Designing a minibinder against a type I restriction-modification subunit

The target is the N-terminal domain-containing subunit M protein of a type I restriction-modification system from Haemophilus parahaemolyticus. Its binding site is a largely helical surface where hydrophobic side chains lie among charged residues and loops. The binder has 72 residues. None of these binders has been made or tested, and all structures and binding effects are predictions.

Target sequence: MSIVNRQSSIVNLAENLTVQAFLNDLDEKLWSSADKLRQQLDAANYKHIVLGLIFLKYISDNFTHQQEKIQAELSDIENPLYLDRSFFDTEEEYQEALTAELENRDYYTADNVFWVPASARWQALQGVSILNTGAELPWGGKFSGVAKLIDDAFDAIE

Starting binder: SEYKEKVIKYYEKFDNKDKQELYLEFVALGFSPEEAFELVDSYSEEDVKFNIKILKKALKLHNKFFGKEVKQ

This is the structural model for those sequences.
């Protein structure tokens, strides 16, 4: 087995990693956010979860961007999705209808954006990461550490 | 190039294929080869297993995403 074949295999692996396409979409903002999060977390205690945090932040940001897009469409009178405030008796009923539309998974899958449930959204993960072990999670179950929280979040994403 | 040779040099220092895979992932994420090596070299066997599991889950999602012609 020659060194050339081994080096060629390594180069092919690097070129064929699906994460290479993932990196082509990363920008300095995403890298800066990951660095800031890493600096805010005790590096000794969180080195092993940095990878998971970076991926979840990226996925959650894509979801949020799509949600903002849909909200803009629901508010645009010239858009077929327009949700007319005049069809509702109160502002509260209108806001509930907007929320129900924003929770419609079809708007996300139609644009090839993963649906991110509450348990996997970045803001929610930040809010529960300071809980004591055994505390109840807002979406059910008990908090048993950030590593498990990340692992469960990946399982919940569709 | 000197960069590619450096990437390969650190890659070959690992005897564990899982560590090699994680190392390449961190390099792909923008870590220098030295930083990626030091990070992955510090992982316990349990840390390696956890990160490989996360990497596989992330790649599974990415492959669904990529197959739908989402920007990548």
């Amino acid at each position: 087995m020659s060194i050339v074949n081994r080096q060629s295999s390594i180069v092919n692996l690097a070129e064929n990693l699906t994460v290479q396409a993932f990196l082509n979409d990363l920008d300095e903002k995403l890298w800066s956010s990951a660095d800031k999060l890493r600096q805010q977390l005790d590096a000794a205690n969180y080195k092993h979860i940095v990878l998971g945090l970076i991926f979840l932040k990226y996925i959650s940001d894509n979801f949020t961007h799509q949600q903002e897009k849909i909200q803009a469409e629901l508010s645009d009178i010239e858009n077929p999705l327009y949700l007319d405030r005049s069809f509702f008796d109160t502002e509260e009923e209108y806001q509930e209808a907007l929320t129900a539309e924003l929770e419609n998974r079809d708007y996300y899958t139609a644009d090839n954006v993963f649906w991110v449930p509450a348990s996997a959204r970045w803001q929610a993960l930040q809010g529960v990461s300071i809980l004591n072990t055994g505390a109840e999670l807002p979406w059910g179950g008990k908090f048993s550490g950030v590593a498990k929280l990340i692992d469960d979040a990946f399982d919940a994403i569709e | 190039s000197e960069y590619k040779e450096k990437v390969i040099k650190y890659y070959e220092k690992f005897d564990n294929k899982d560590k090699q895979e994680l190392y390449l992932e961190f390099v792909a994420l923008g870590f220098s080869p030295e930083e990626a090596f030091e990070l992955v070299d510090s992982y316990s066997e349990e840390d390696v297993k956890f990160n490989i599991k996360i990497l596989k889950k992330a790649l599974k999602l990415h492959n669904k995403f990529f197959g739908k012609e989402v920007k990548q």

The starting binder lays its second and fourth helices against the site, which includes the target's Leu51, Phe55, Phe114, Asp151 and Phe154. Every mutation below is in the binder, and each mutant is built from the best design so far and compared with it.

The first mutant combines A28K and F66Y. The binder's Ala28 rests on the target's Leu23, while Phe66 has no steady partner. We would expect this mutant to bind far more strongly than the starting design, and both mutations are carried forward. The binder shifts, yet Lys28 only grazes the target's Gln7 and Tyr66 remains unengaged. The binder's Phe31 also leaves the target's Arg38, and His62 leaves the target's Phe22. These contacts do not explain the gain.

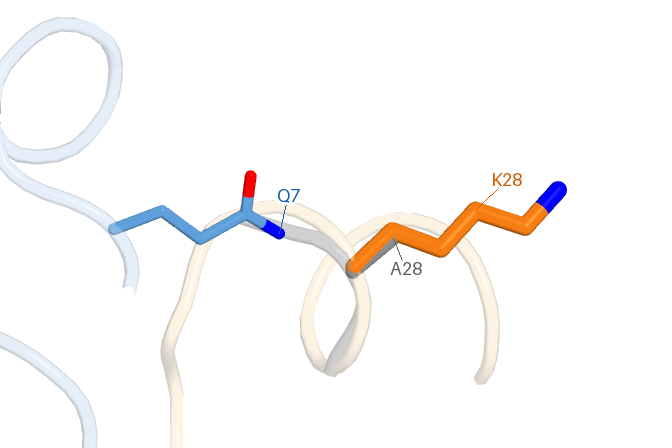
A28K near the target's Gln7, with the old side chain gray, the new one orange and target residues blue, as in all the close-ups. The close-ups each come from a single predicted structure, whose polar contacts are dashed; only those that persist from model to model count as bonds in the text.

The next mutant carries F26V and Y43H. Phe26 packs against the target's Leu51, and Tyr43 lies against the target's Lys47 and His48, hydrogen bonding to the Lys47 backbone. The predicted verdict is much worse binding. The mutant has no reliable placement on the target. Both replacements are smaller and may fall short of their partners.

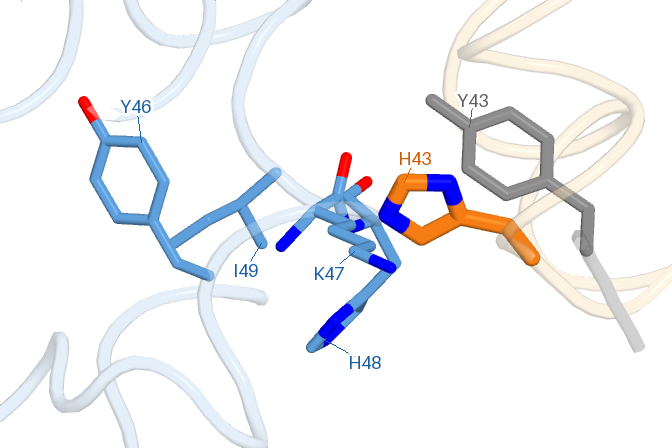
Y43H beside the target's Tyr46, Lys47, His48 and Ile49.

L22M and K28R change residues that merely brush the target, at its Leu51 and Gln7 respectively. Of the two designs, the best design so far is predicted to be much the better binder. The mutant's position is uncertain, and such light contacts offer no explanation for the loss.

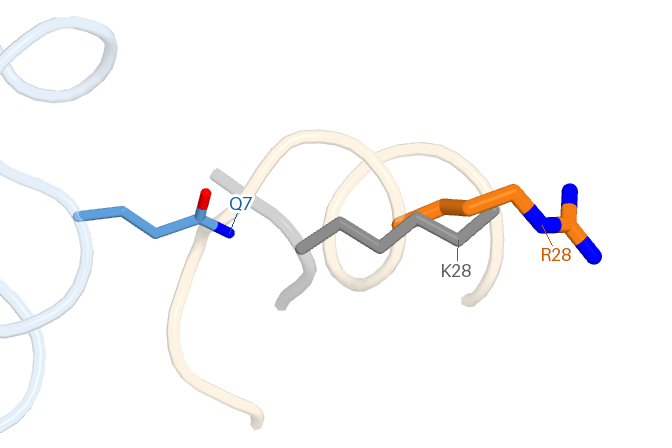
K28R near the target's Gln7.

Y43F alters the tyrosine bonded to the target's Lys47 backbone, and I54M alters a residue packed against the target's Asp151 and Phe154. Binding after these mutations is predicted to fall sharply, and no dependable complex emerges. Phenylalanine lacks the hydroxyl that presumably makes the hydrogen bond, while flexible methionine may fit less snugly than branched isoleucine. Either could be responsible.

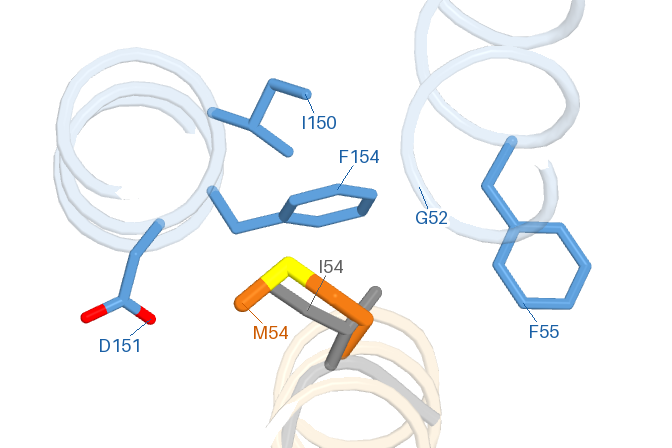
I54M among the target's Gly52, Phe55, Ile150, Asp151 and Phe154.

S32N changes a loop residue with no lasting target contact, and L55F changes a leucine resting on the target's Phe55. The modelled interface is far less stable, with no well-defined arrangement. An aromatic ring may be too bulky for the leucine's space, although the loop change could also matter.

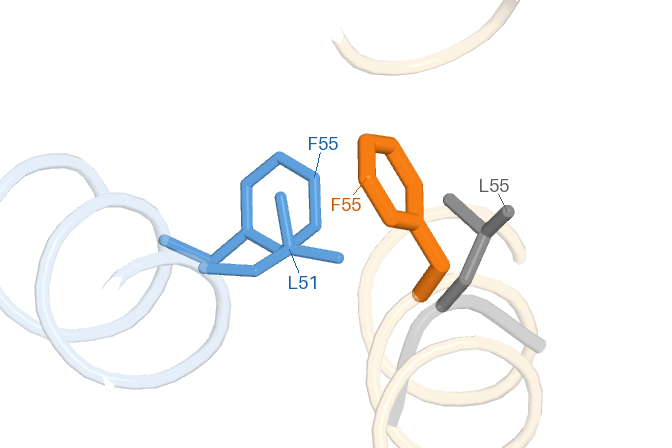
L55F beside the target's Leu51 and Phe55.

E25K and L29I lie in the binder's second helix. Glu25 touches the target's Phe55, and Leu29 touches the target's Ile54 and Phe55. According to the model, the pair greatly diminishes binding. The binder moves, Lys25 has no steady partner, and Ile29 only skims the target's Leu26, Asp27, Trp31, Ala34 and Leu51. The binder's Lys53 and Ile54 also stop packing on the target's Asp151. Firm packing seems to have been traded for glancing contact.

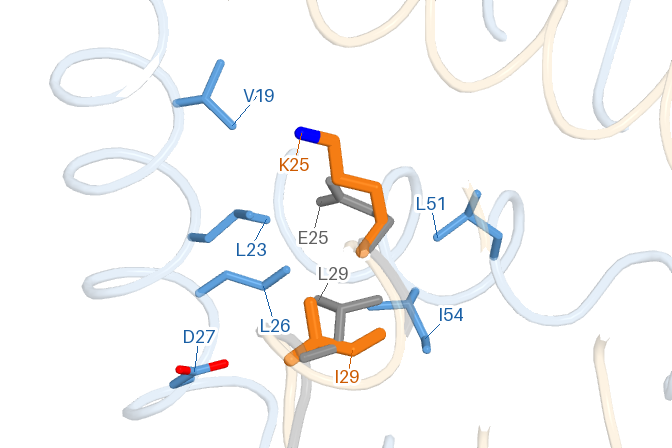
L29I and E25K with the target's Val19, Leu23, Leu26, Asp27, Leu51 and Ile54.

Another mutant combines F26N, F31A, F50L and L55I. Phe26 meets the target's Leu51, Phe31 its Phe22, Phe50 its Ile49 and Ala147, and Leu55 its Phe55. We would expect far weaker binding than for the best design so far. The mutant cannot be placed with confidence. Removing these aromatic rings together probably strips away too much hydrophobic surface.

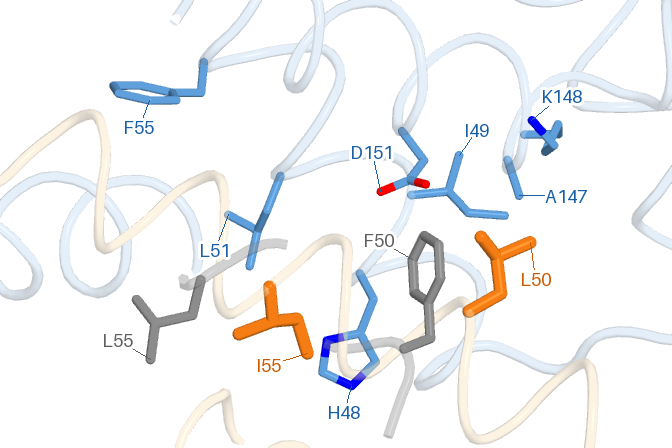
F50L and L55I with the target's His48, Ile49, Leu51, Phe55, Ala147, Lys148 and Asp151.

L22I, L29Y, G30Q and D47K come next. Leu22 grazes the target's Leu51, Leu29 packs on its Ile54 and Phe55, Gly30 has no steady partner, and Asp47 lies against the target's His48. The computed verdict is greatly worsened binding, with no trustworthy docking. Tyrosine may crowd the leucine's space, and the new lysine brings positive charge toward the target's Lys47 and His48. Losing glycine could also strain the binder's loop.

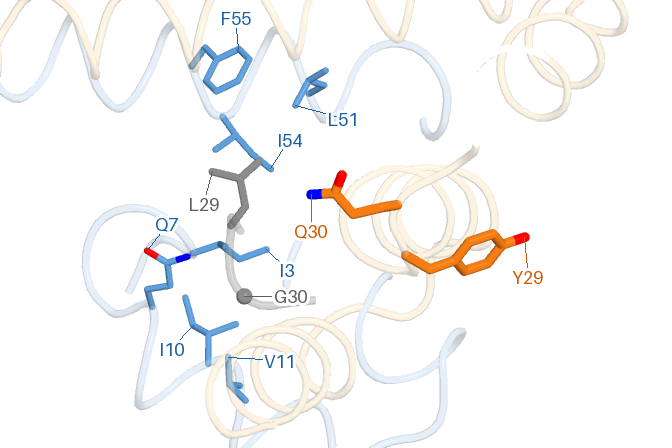
L29Y and G30Q with the target's Ile3, Gln7, Ile10, Val11, Leu51, Ile54 and Phe55.

K57N and F65Q change the fourth helix. Lys57 forms salt bridges with the target's Asp151 and Asp155 and packs on its Phe154, while Phe65 covers the target's Asn112, Val113 and Phe114. Between this mutant and the best design so far, the prediction strongly favors the latter. The mutant's orientation is unresolved. Short, neutral asparagine cannot replace the salt bridges, and glutamine may cover the target's loop less well.

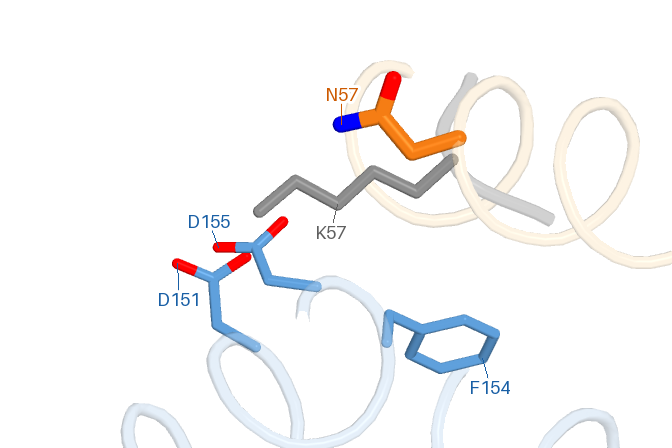
K57N facing the target's Asp151, Phe154 and Asp155.

The next mutant carries F26W, F31P, Y43F and K57E. The original residues engage the target's Leu51, its Phe22, its Lys47 and His48, and its Asp151, Phe154 and Asp155, respectively. Predicted binding is greatly reduced, and no convincing complex forms. Glutamate would probably be repelled by the aspartates, but the lost hydroxyl, larger tryptophan and rigid proline are also candidates.

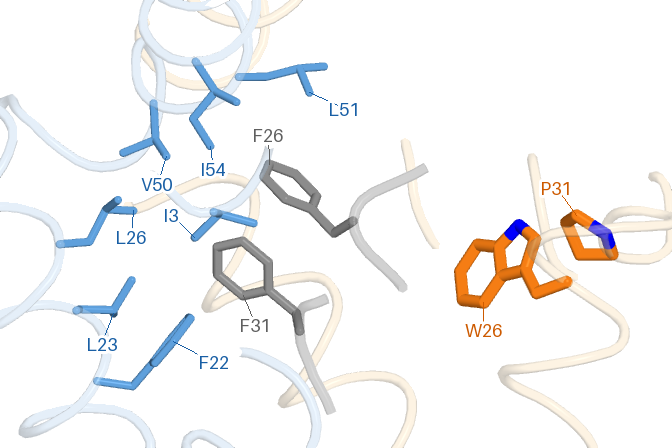
F31P and F26W with the target's Ile3, Phe22, Leu23, Leu26, Val50, Leu51 and Ile54.

K60E replaces a residue without a steady target contact, and L61M replaces a leucine nestled against the target's Phe114, Phe154 and Ile157. The interface is predicted to be much less stable, and its geometry is uncertain. Methionine may fill this hydrophobic patch poorly, and the glutamate adds negative charge near an acidic stretch of the target.

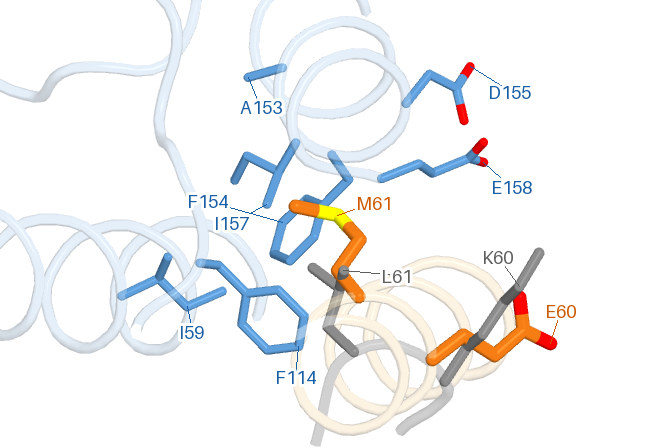
L61M and K60E with the target's Ile59, Phe114, Ala153, Phe154, Asp155, Ile157 and Glu158.

E25L, F26M, A58R and L61D are tried together. Glu25 touches the target's Phe55, Phe26 its Leu51, Ala58 its Phe55 and Phe154, and Leu61 the patch around its Phe114. The model indicates a severe loss of binding and finds no reliable fit. Arginine and aspartate both put charge against hydrophobic side chains, where giving up water is likely to be costly.

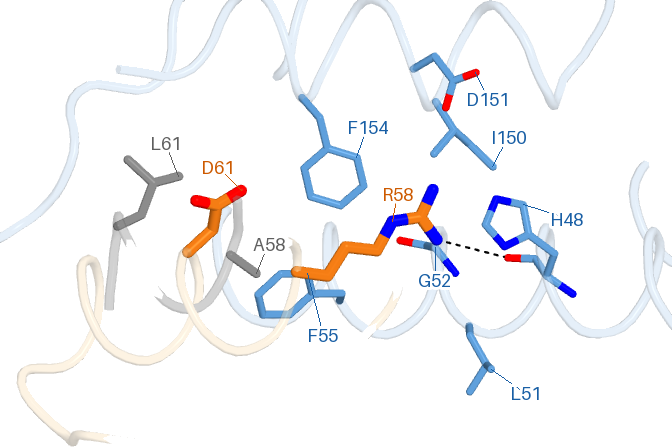
A58R and L61D with the target's His48, Leu51, Gly52, Phe55, Ile150, Asp151 and Phe154.

E25M and L61I revisit the glutamate on the target's Phe55 and the leucine on its Phe114, Phe154 and Ile157. We would expect this mutant to bind far more weakly, and where it sits is unclear. Isoleucine matches leucine in size but branches nearer the backbone, so shape may matter here. The change at position 25 could equally contribute.

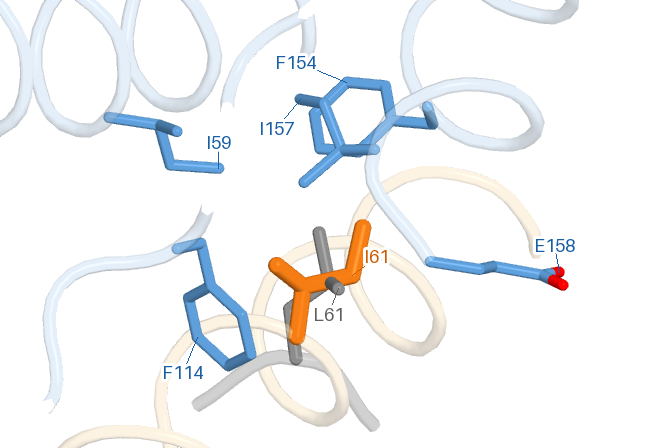
L61I with the target's Ile59, Phe114, Phe154, Ile157 and Glu158.

L55R and L61V replace the leucine on the target's Phe55 and the one on its Phe114, Phe154 and Ile157. The predicted verdict is worse binding. The binder shifts, and Arg55 makes only faint contact with the target's Leu51 and Phe55. Val61 packs on the target's Ile59, Phe114 and Ile157 but misses Phe154. Looser hydrophobic packing is the likely cost.

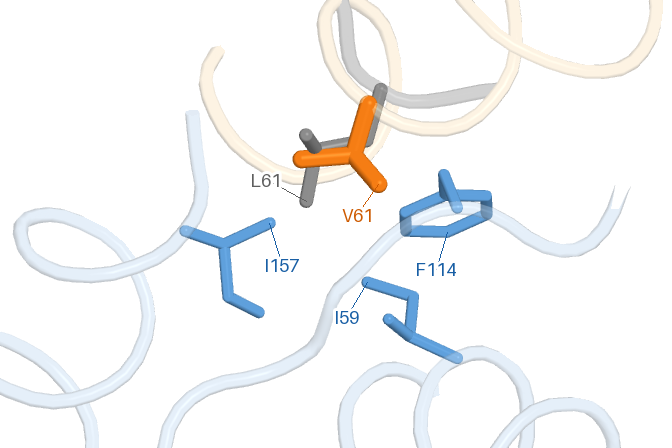
L61V against the target's Ile59, Phe114 and Ile157.

Another mutant combines E25K, E35Y, S42G and A58I. Glu25 rests on the target's Phe55, Glu35 on its Phe22, and Ala58 on its Phe55 and Phe154, while Ser42 brushes its Lys47. The best design so far is predicted to be the better binder by a wide margin, and the mutant has no clear docking position. Glycine may loosen the binder's third helix, and isoleucine's branch may sit awkwardly against the target's rings.

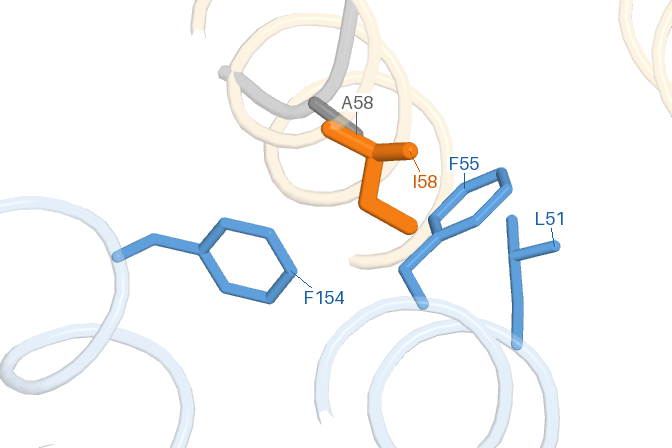
A58I with the target's Leu51, Phe55 and Phe154.

L29T changes the leucine on the target's Ile54 and Phe55, and N51E changes an asparagine hydrogen bonded to the backbone of the target's His48. Computed binding drops steeply, leaving no dependable placement. Threonine is shorter and more polar than leucine, and glutamate cannot donate a hydrogen bond as asparagine can, so both contacts may suffer.

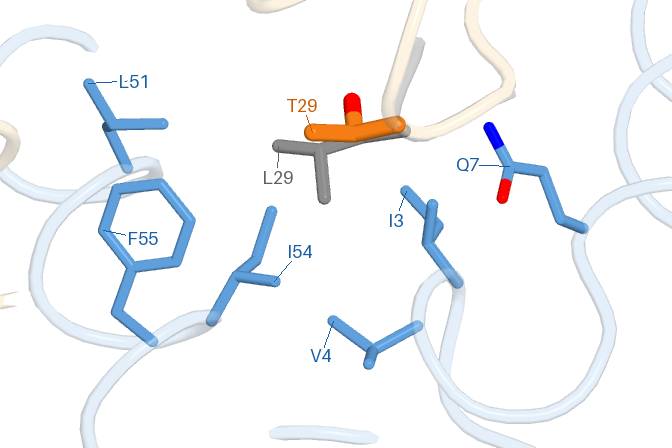
L29T with the target's Ile3, Val4, Gln7, Leu51, Ile54 and Phe55.

F26L and K28Y alter the ring on the target's Leu51 and the lysine that grazes its Gln7. The modelled interface becomes far less stable. Leu26 still packs on the target's Leu51, and Tyr28 reaches its Val4 and Val19 as the binder shifts. The contacts alone do not account for the loss, though the shift may worsen the overall fit.

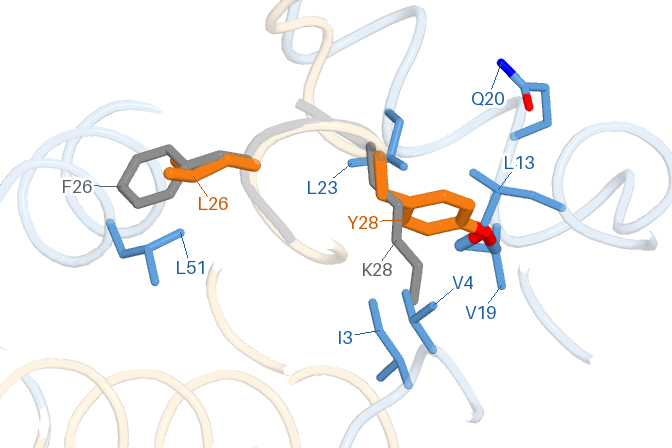
K28Y and F26L with the target's Ile3, Val4, Leu13, Val19, Gln20, Leu23 and Leu51.

The next mutant carries L39I, A58F, H62M and F65R. Leu39 packs on the target's Lys47, Ala58 on its Phe55 and Phe154, and Phe65 on its Asn112, Val113 and Phe114, while His62 has no steady partner. According to the model, these mutations enhance binding, and all are kept. Ile39 stays on the target's Lys47. Phe58 keeps the alanine's partners and adds the target's Tyr58 and Ile59, and Met62 packs on the target's Tyr58, Ile59 and Phe114. Arg65 lies against the target's Asn112 and Phe114 and hydrogen bonds to the Asn112 backbone. The binder shifts, and its Lys53 no longer packs on the target's Asp151, although a salt bridge links them. Fuller hydrophobic packing and the new hydrogen bond plausibly explain the gain, but no single mutation can be credited.

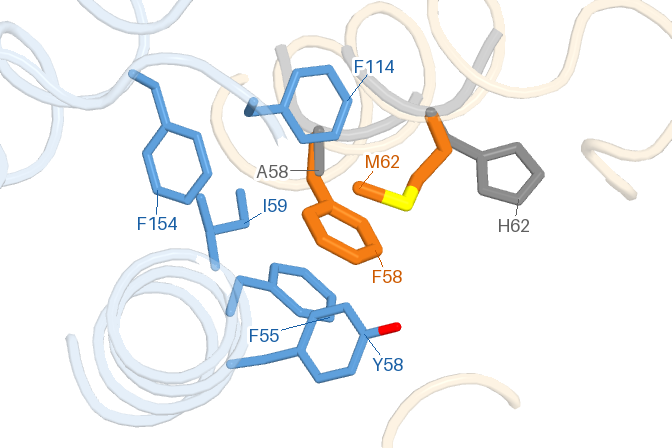
A58F and H62M with the target's Phe55, Tyr58, Ile59, Phe114 and Phe154.

This mutant is the best design overall, carrying A28K, L39I, A58F, H62M, F65R and F66Y. It is predicted to bind far better than the starting design, and its interface is modelled with confidence.

Final binder: SEYKEKVIKYYEKFDNKDKQELYLEFVKLGFSPEEAFEIVDSYSEEDVKFNIKILKKFLKLMNKRYGKEVKQ

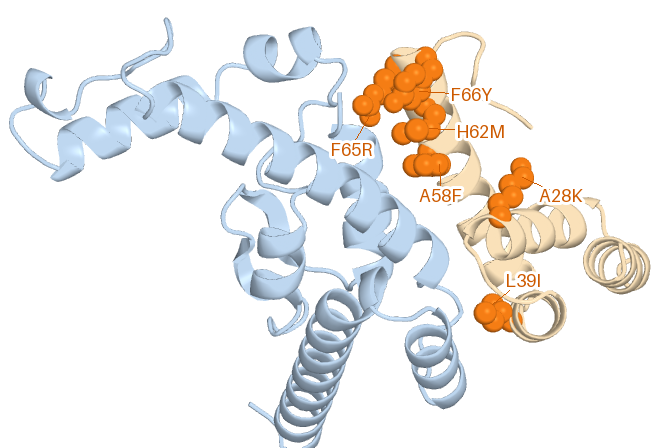
The final complex, with the target pale blue, the binder pale orange and side chains that differ from the start as orange spheres.

The predictions favor a binder that covers the target's hydrophobic surface with closely fitted side chains. In the fourth helix, these are Ile54, Leu55, Phe58, Leu61 and Met62, which between them meet the target's Phe55, Tyr58, Ile59, Phe114, Phe154 and Ile157. The binder's Phe26, Leu29 and Phe31 extend the cover over the target's Val50, Leu51, Ile54 and Arg38, and its Phe50 rests on the target's Ala147.

The favored polar residues have specific partners. The binder's Lys53 and Lys57 supply positive charge for the target's Asp151 and Asp155, while its Tyr43, Asn51 and Arg65 hydrogen bond to the target's backbone at Lys47, His48 and Asn112, respectively.

The predictions argue against charge at binder positions 55, 58 and 61, and against removing the Tyr43 hydroxyl or the Lys57 charge. Every mutant that replaces Glu25, Phe26, Leu29, Leu55 or Leu61 fares worse, even when the substitution is conservative. Because the mutations always come in groups, these preferences are inferences about each position.